# A nanobody against a DUF952 domain-containing protein

The surface this nanobody covers is mostly made of loops, rich in proline, alanine and valine, with short helical stretches carrying charged residues at its edges. It belongs to a DUF952 domain-containing protein from Alphaproteobacteria. All the structures here are computed, as is each verdict on whether binding strengthens, weakens or holds; nothing is measured.

Target sequence: MTAVFKILSLDDWADARRAGVVAPAPIDVKDGCIHLSAEDQVLETARLHFAGRDDLVAVEFAAEDFGDALKWEASRGGALFPHLYAPLPASKAIRARRLSRRISGRYELGEVVS

Starting nanobody: QVQLQESGGGLVQAGGSLRLSCAASGRISSNFAMGWFRQAPGKEREFVTAIFLLTGGANYADSVKGRFTISRDNAKNTAYLQMNSLKPEDTAVYYCAGIQFYPGNGGKPYFYWGQGTQVTVSS

Numbering runs sequentially along each chain and follows no antibody scheme. In the starting model, the binder's CDR2 lies against the target loop around Pro87, while CDR3 reaches across the target from Asp15 to Val29. The framework also takes part, with Phe37 on target Gly20, Phe47 on target Pro89, and Asp62 in a salt bridge with target Lys92.

Each design is made from, and compared with, the best one so far, called the parent.

## Design 1: T55S/N59F

This pair of CDR2 changes is expected to reduce affinity sharply. In the parent, Thr55 hydrogen-bonds to the backbone of target Tyr85, while Asn59 bonds to the backbone of target Pro87 and rests against Pro89. The variant has no reliable docked position, so its contacts cannot be read. Serine keeps a hydroxyl, but phenylalanine adds bulk and cannot make the asparagine's hydrogen bond, which makes it the likelier suspect.

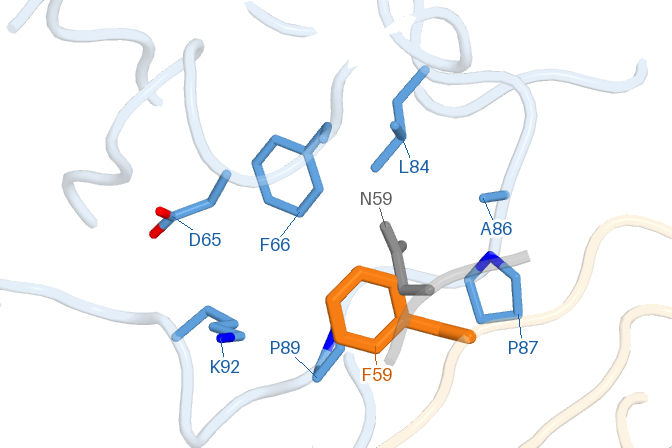
N59F near target Phe66, Pro87, Pro89 and Lys92, with the old side chain in gray, the new one in orange and the target's residues in blue. Throughout, dashed lines are the polar contacts of just the one model drawn; the description keeps to bonds found in a majority of the models.

## Design 2: F101G/P103T

Predicted affinity increases with these CDR3 changes, and the design becomes the parent. Phe101 lay against target Ala25, Pro26 and Val29, whereas glycine only grazes Pro24 and Val29. Pro103 hardly reached the target, and threonine makes no lasting contact.

The gain appears at the residue between them. The binder's Tyr102 now hydrogen-bonds to target Asp12, rests on Ala25 and forms a main-chain hydrogen bond with Pro24. Adding a glycine and removing a proline probably frees the loop to settle this way, though the two effects cannot be separated. Meanwhile, Thr55 loses its bond to target Tyr85.

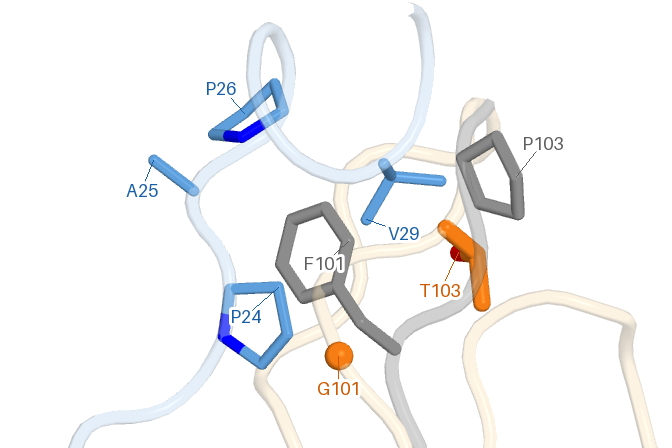
F101G/P103T beside target Pro24, Ala25, Pro26 and Val29.

## Design 3: F52V/G57I

The design comes out far behind in the prediction, with no dependable binding pose. In the parent's CDR2, Phe52 spans target Ile34, Tyr85, Ala86 and Pro87, and Gly57 skims the last three. Valine is probably too short to cover the patch that the ring covers. Isoleucine also puts a branched side chain where there was none, so either change could be responsible.

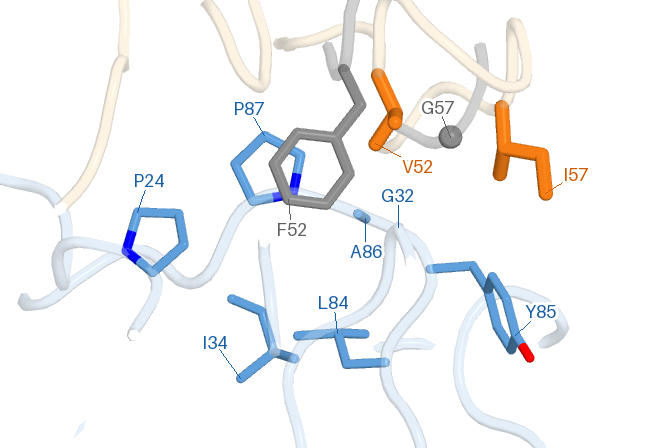
F52V/G57I with target Ile34, Tyr85, Ala86 and Pro87.

## Design 4: A50Y/N59A/F111Y

Together these changes are computed to be strongly unfavorable, and the model cannot place the binder with confidence. Ala50 in CDR2 sits directly on target Pro87, where a tyrosine may not fit. Alanine at 59 gives up the hydrogen bond to that proline's backbone and offers little surface in return. In CDR3, Tyr111 adds a hydroxyl to a ring that lay on target Ala19. None of the three is tested alone.

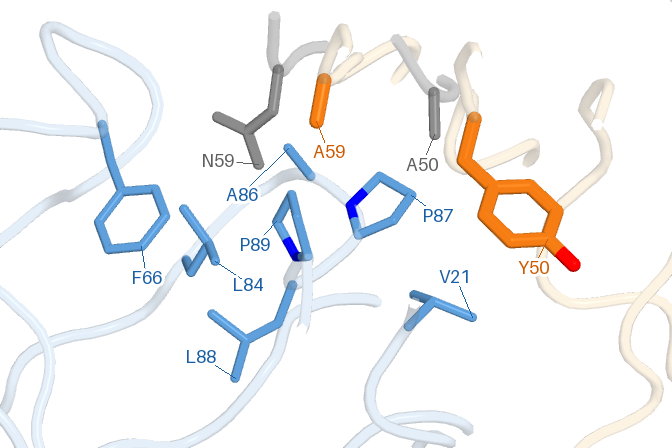
N59A and A50Y near target Phe66, Ala86, Pro87 and Pro89.

## Design 5: T55I/N59W/F111T

Predicted affinity decreases steeply, again without a trustworthy pose. Thr55 by now only brushes target Gly32 and Tyr85, so isoleucine has little to disrupt directly. Tryptophan replaces the small, hydrogen-bonded Asn59 with the largest side chain available, and threonine removes the Phe111 ring from target Ala19. Crowding at 59 would fit the earlier phenylalanine result, but remains an inference.

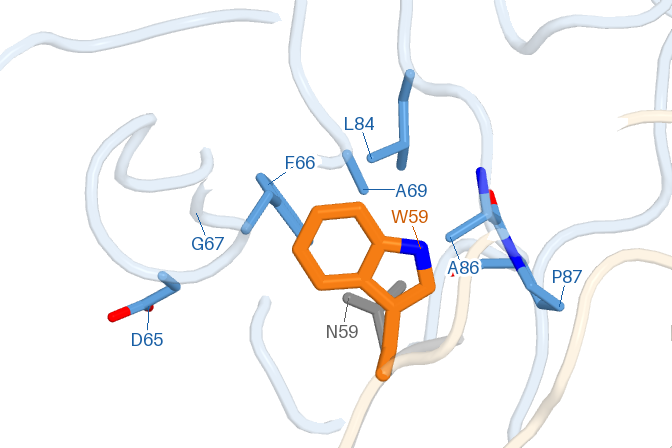
N59W laid onto the parent's pose, near target Asp65, Phe66, Ala86 and Pro87.

## Design 6: N59R/G101T/Y102M

This combination is expected to hurt badly, and no convincing complex emerges. Arginine at 59 brings length and positive charge close to target Lys92. Threonine at 101 restricts the backbone that glycine had loosened. Methionine at 102 cannot reproduce the tyrosine's hydrogen bond to target Asp12, and offers no ring to lay on Ala25 and Pro26. With CDR2 and CDR3 disturbed together, the cause cannot be narrowed down.

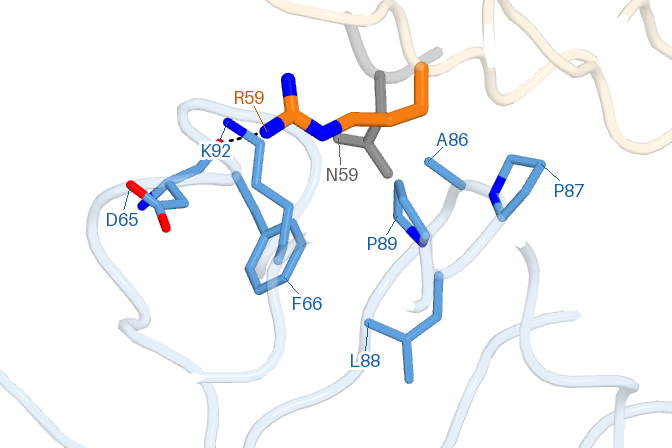
N59R among target Asp65, Phe66, Pro87, Pro89 and Lys92.

## Design 7: A33I

This single CDR1 change is expected to enhance affinity and is carried forward. Ala33 scarcely reached target Pro87, while isoleucine presses against both Pro87 and Pro24. Proline rings offer nonpolar surface, and the longer side chain seems to fill the space between these two, linking the target's loops. Since nothing else changes, the predicted gain belongs to Ile33.

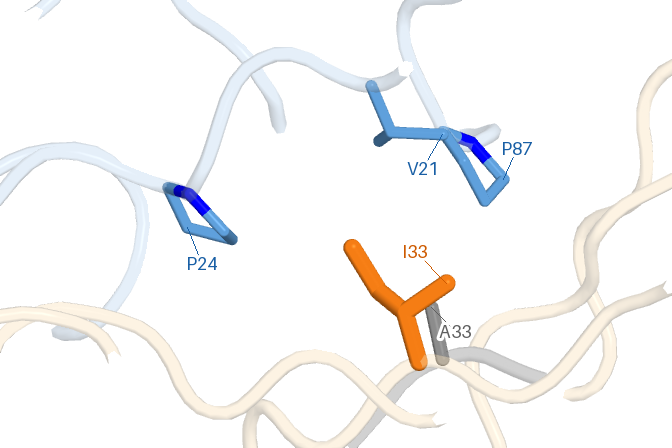
A33I with target Val21, Pro24 and Pro87.

## Design 8: F52L/A58E

Predicted affinity drops a long way. Leucine at 52 keeps target Ala86 and Pro87 but loses Ile34 and Tyr85, which suggests that an aliphatic side chain lacks the ring's reach. Glutamate at 58, like the alanine before it, only skims the target loop, and it finds no partner for its charge. Thr55 regains its bond to the backbone of target Tyr85, evidently without making up the difference.

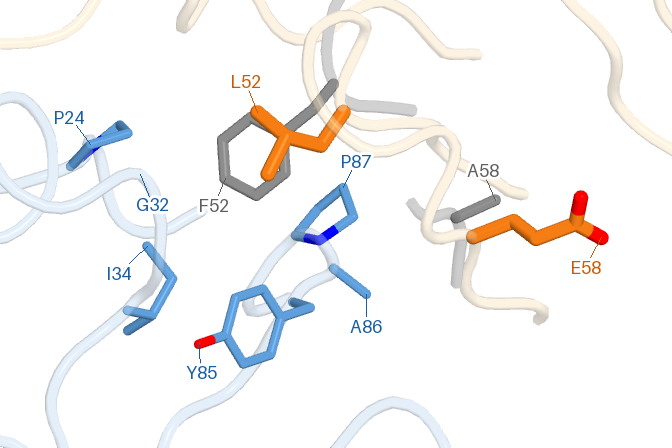
F52L/A58E near target Ile34, Tyr85, Ala86 and Pro87.

## Design 9: I33V/I51R/Y102W

These changes are computed to be very unfavorable. Valine at 33 still meets target Pro87 but falls short of Pro24. Tryptophan at 102 retains the main-chain bond to target Pro24 and the packing on Ala25 and Pro26, yet loses both the hydrogen bond and the packing with Asp12.

Position 51 in CDR2 has only marginal contact with target Pro87 before and after. It usually points into a nanobody's core, so arginine could carry a cost that interface contacts do not show.

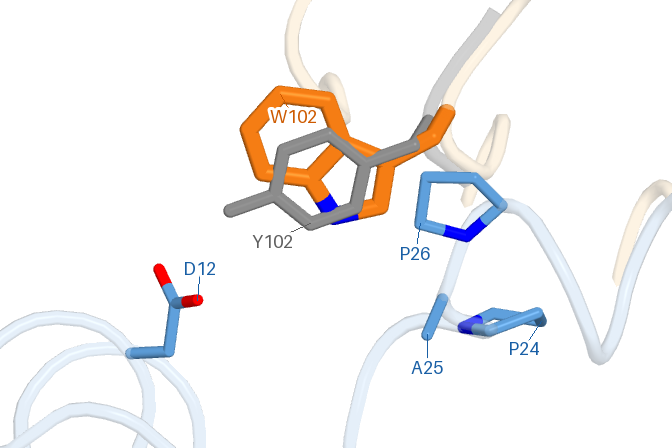
Y102W beside target Asp12, Pro24, Ala25 and Pro26.

## Design 10: G57D/Y102W/F111A

The variant falls well behind its parent in the prediction and has no secure pose. Aspartate at 57 puts a charge next to the target's Tyr85–Pro87 stretch, and alanine at 111 removes the ring resting on target Ala19. Tryptophan again takes away the hydroxyl with which Tyr102 can bond to target Asp12. That recurrence casts suspicion on Y102W without isolating it.

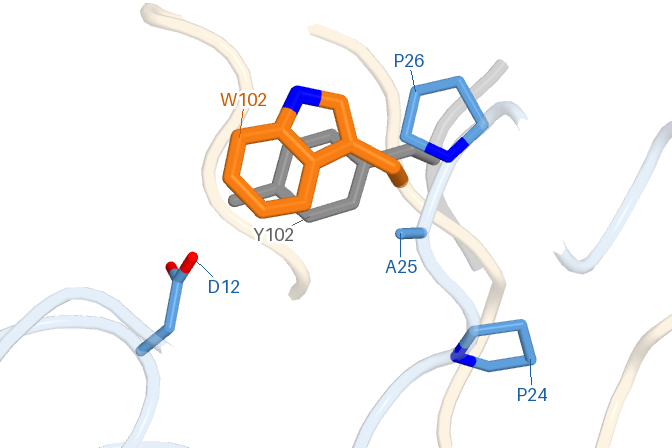
Y102W with target Asp12 and the Pro24–Pro26 segment.

## Design 11: N59V/K108R/Y110L

This set is expected to help, and it becomes the new parent. Valine at 59 gives up the hydrogen bond to target Pro87 but nestles against Phe66, Pro87, Pro89 and Lys92. That bond is therefore dispensable in the model. A compact, branched side chain may suit this spot better than alanine or the much larger residues tried earlier, although each came with other changes.

In CDR3, Lys108 had lost its initial salt bridge to target Asp15 and made no stable contact. Arginine, with its broad guanidinium group, pairs with both Asp12 and Asp15. The binder's Phe111 also gains contact with Asp15, while neither residue at 110 engages the target consistently. Val59 and Arg108 are both plausible contributors.

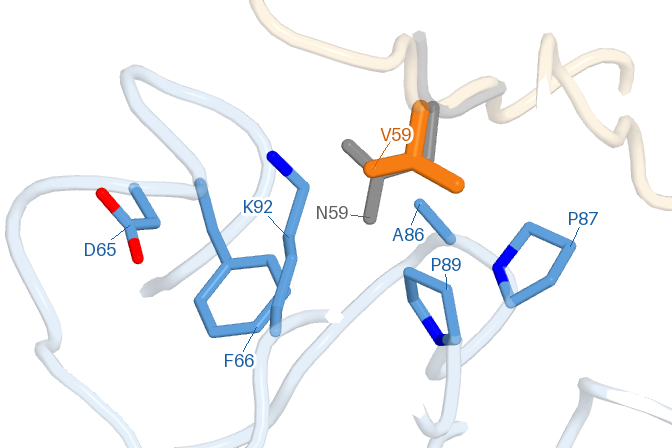
N59V among target Phe66, Pro87, Pro89 and Lys92.

## Design 12: I51M

Predicted affinity is essentially unchanged, so the parent stays. Methionine, like isoleucine, makes only glancing contact with target Pro87. Exchanging one hydrophobic residue for another of similar size seems to matter little at a position so peripheral to the interface.

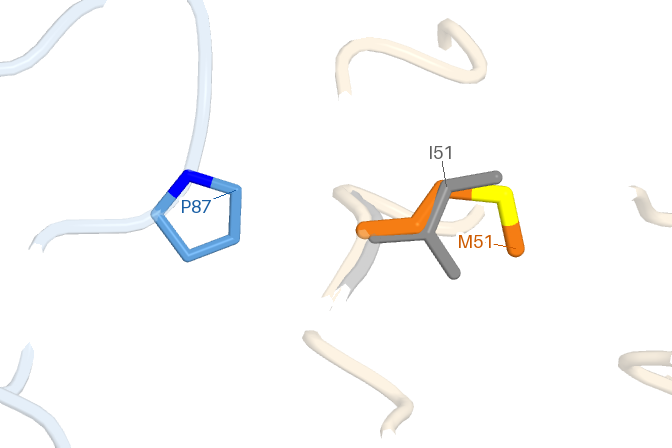
I51M near target Pro87.

## Design 13: F52W/F111T

The design comes out about level in the prediction and is not adopted. Tryptophan at 52 keeps target Ile34, Ala86 and Pro87 and extends to Pro24, Gly32 and Cys33. It leaves target Tyr85, which the binder's Thr55 now packs against and hydrogen-bonds.

Threonine at 111 holds target Ala19 but loses Asp15 and Ala23. Framework Phe37 also slips off target Val21, and Tyr102 stops packing on target Asp12. Gains around CDR2 may be cancelling these losses.

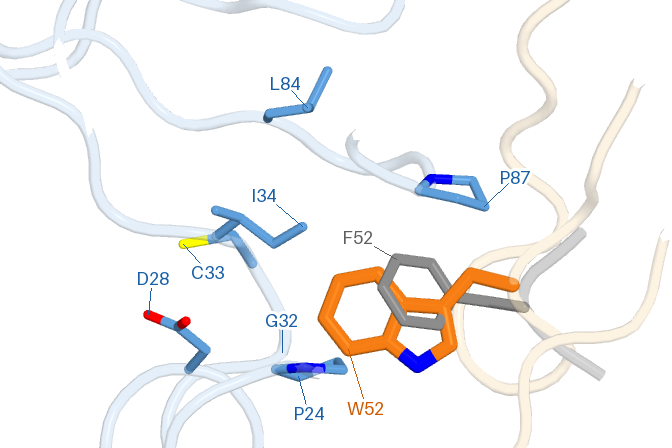
F52W with target Pro24, Gly32, Cys33, Ile34 and Pro87.

## Design 14: F52Y/F111K

This pair is expected to reduce affinity substantially. Tyrosine at 52 stays on target Tyr85, Ala86 and Pro87 but exchanges Ile34 for Pro24. Lysine at 111 keeps only the packing on target Ala19 and brings its positive charge near Arg18. The binder's Tyr102 loses its hydrogen bond and packing with target Asp12, and Phe37 loses target Val21. Repulsion from Arg18 could be unsettling CDR3, though the extra hydroxyl at 52 may also be costly.

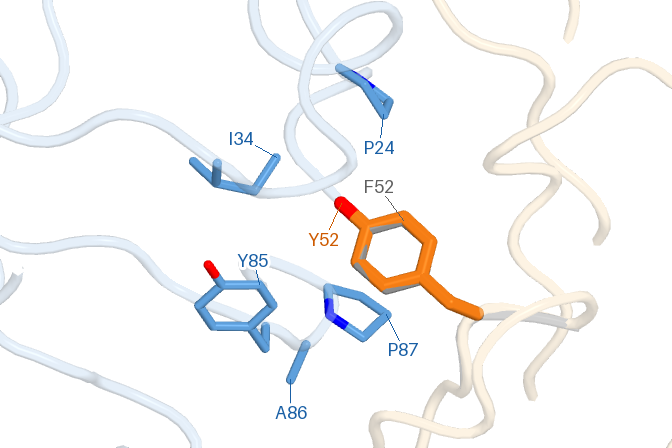
F52Y with target Pro24, Ile34, Tyr85, Ala86 and Pro87.

## Design 15: I33V/G57Y/F111L

Predicted affinity decreases, though less severely than in the previous design. Tyrosine at 57 makes new contacts, lying on target Asp68, Ala69, Tyr85 and Ala86 and hydrogen-bonding to Lys71. Thr55 also re-engages target Tyr85.

Against this, Val33 again misses target Pro24, and Leu111 retains only target Ala19. The binder's Phe37, Tyr102 and Trp113 lose their packing on target Val21, Asp12 and Ala19, respectively. The added contacts at the rim apparently do not repay the looser fit elsewhere.

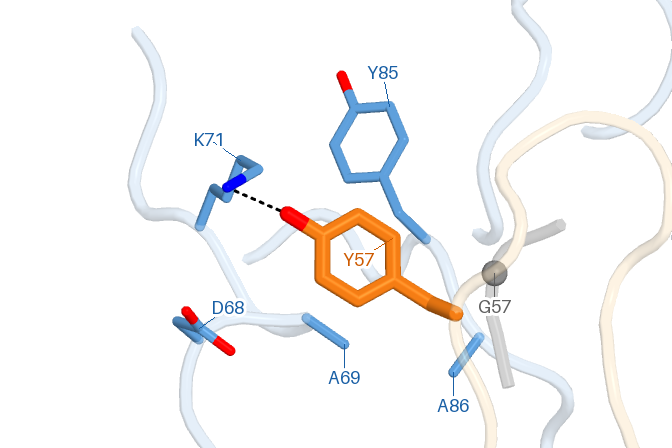
G57Y near target Asp68, Ala69, Lys71, Tyr85 and Ala86.

## Design 16: N31D/P109G

These changes are computed to be roughly neutral, and the parent is retained. Aspartate at 31 in CDR1 keeps target Val29 and adds Pro24, while glycine at 109 in CDR3 gives up most of the proline's contact with target Ala23. The binder's Arg108 shifts, losing its salt bridge to target Asp12, touching Asp11 and approaching the like-charged Arg18. The contacts do not make clear why this rearrangement costs so little.

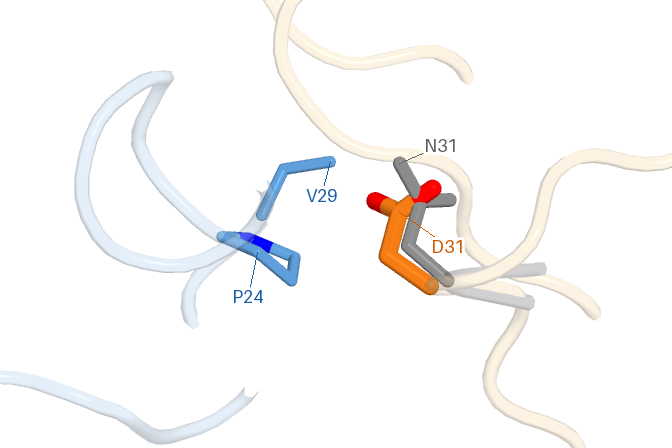
N31D beside target Pro24 and Val29.

## The final design

The best design overall is design 11, which carries A33I/N59V/F101G/P103T/K108R/Y110L. Its predicted affinity is far above that of the starting nanobody, and its interface is modelled with confidence.

Final nanobody: QVQLQESGGGLVQAGGSLRLSCAASGRISSNFIMGWFRQAPGKEREFVTAIFLLTGGAVYADSVKGRFTISRDNAKNTAYLQMNSLKPEDTAVYYCAGIQGYTGNGGRPLFYWGQGTQVTVSS

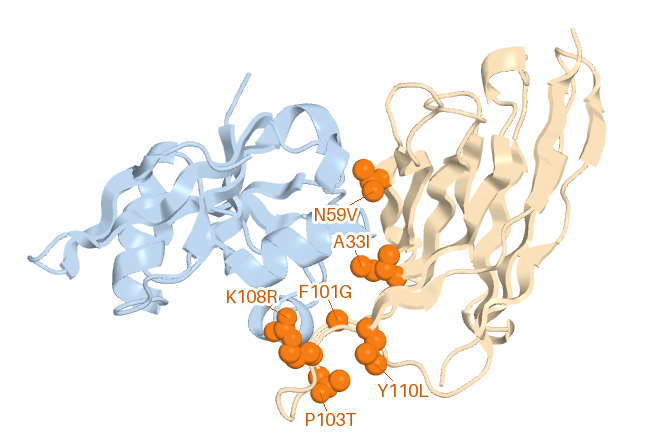
The whole final complex, with the target in pale blue, the binder in pale orange and the side chains that differ from the start as orange spheres.

## What this target wants

The predictions favor close nonpolar packing around target Pro87. On the binder, that means isoleucine at 33 to reach Pro24 as well, a compact valine at 59, and a ring at 52 that reaches target Ile34. Phenylalanine serves there, and tryptophan appears tolerated. Ala50 and framework Phe37 and Phe47 complete this surface, with Tyr60 and Asp62 holding target Lys92.

In CDR3, they favor Gly101 and Thr103 flanking a tyrosine at 102, which bonds to target Asp12 and the Pro24 backbone. Arginine at 108 complements the acidic Asp12 and Asp15, and phenylalanine at 111 covers the target's Asp15, Ala19 and Ala23.

The changes to avoid are mostly inferred from combinations: shortening Ile33, putting an aliphatic residue at 52, adding bulk at 50 or 59, replacing Tyr102 or Gly57, and placing a positive charge at 51 or 111. Extra contacts at the edge are not expected to help if they come at the expense of this central packing.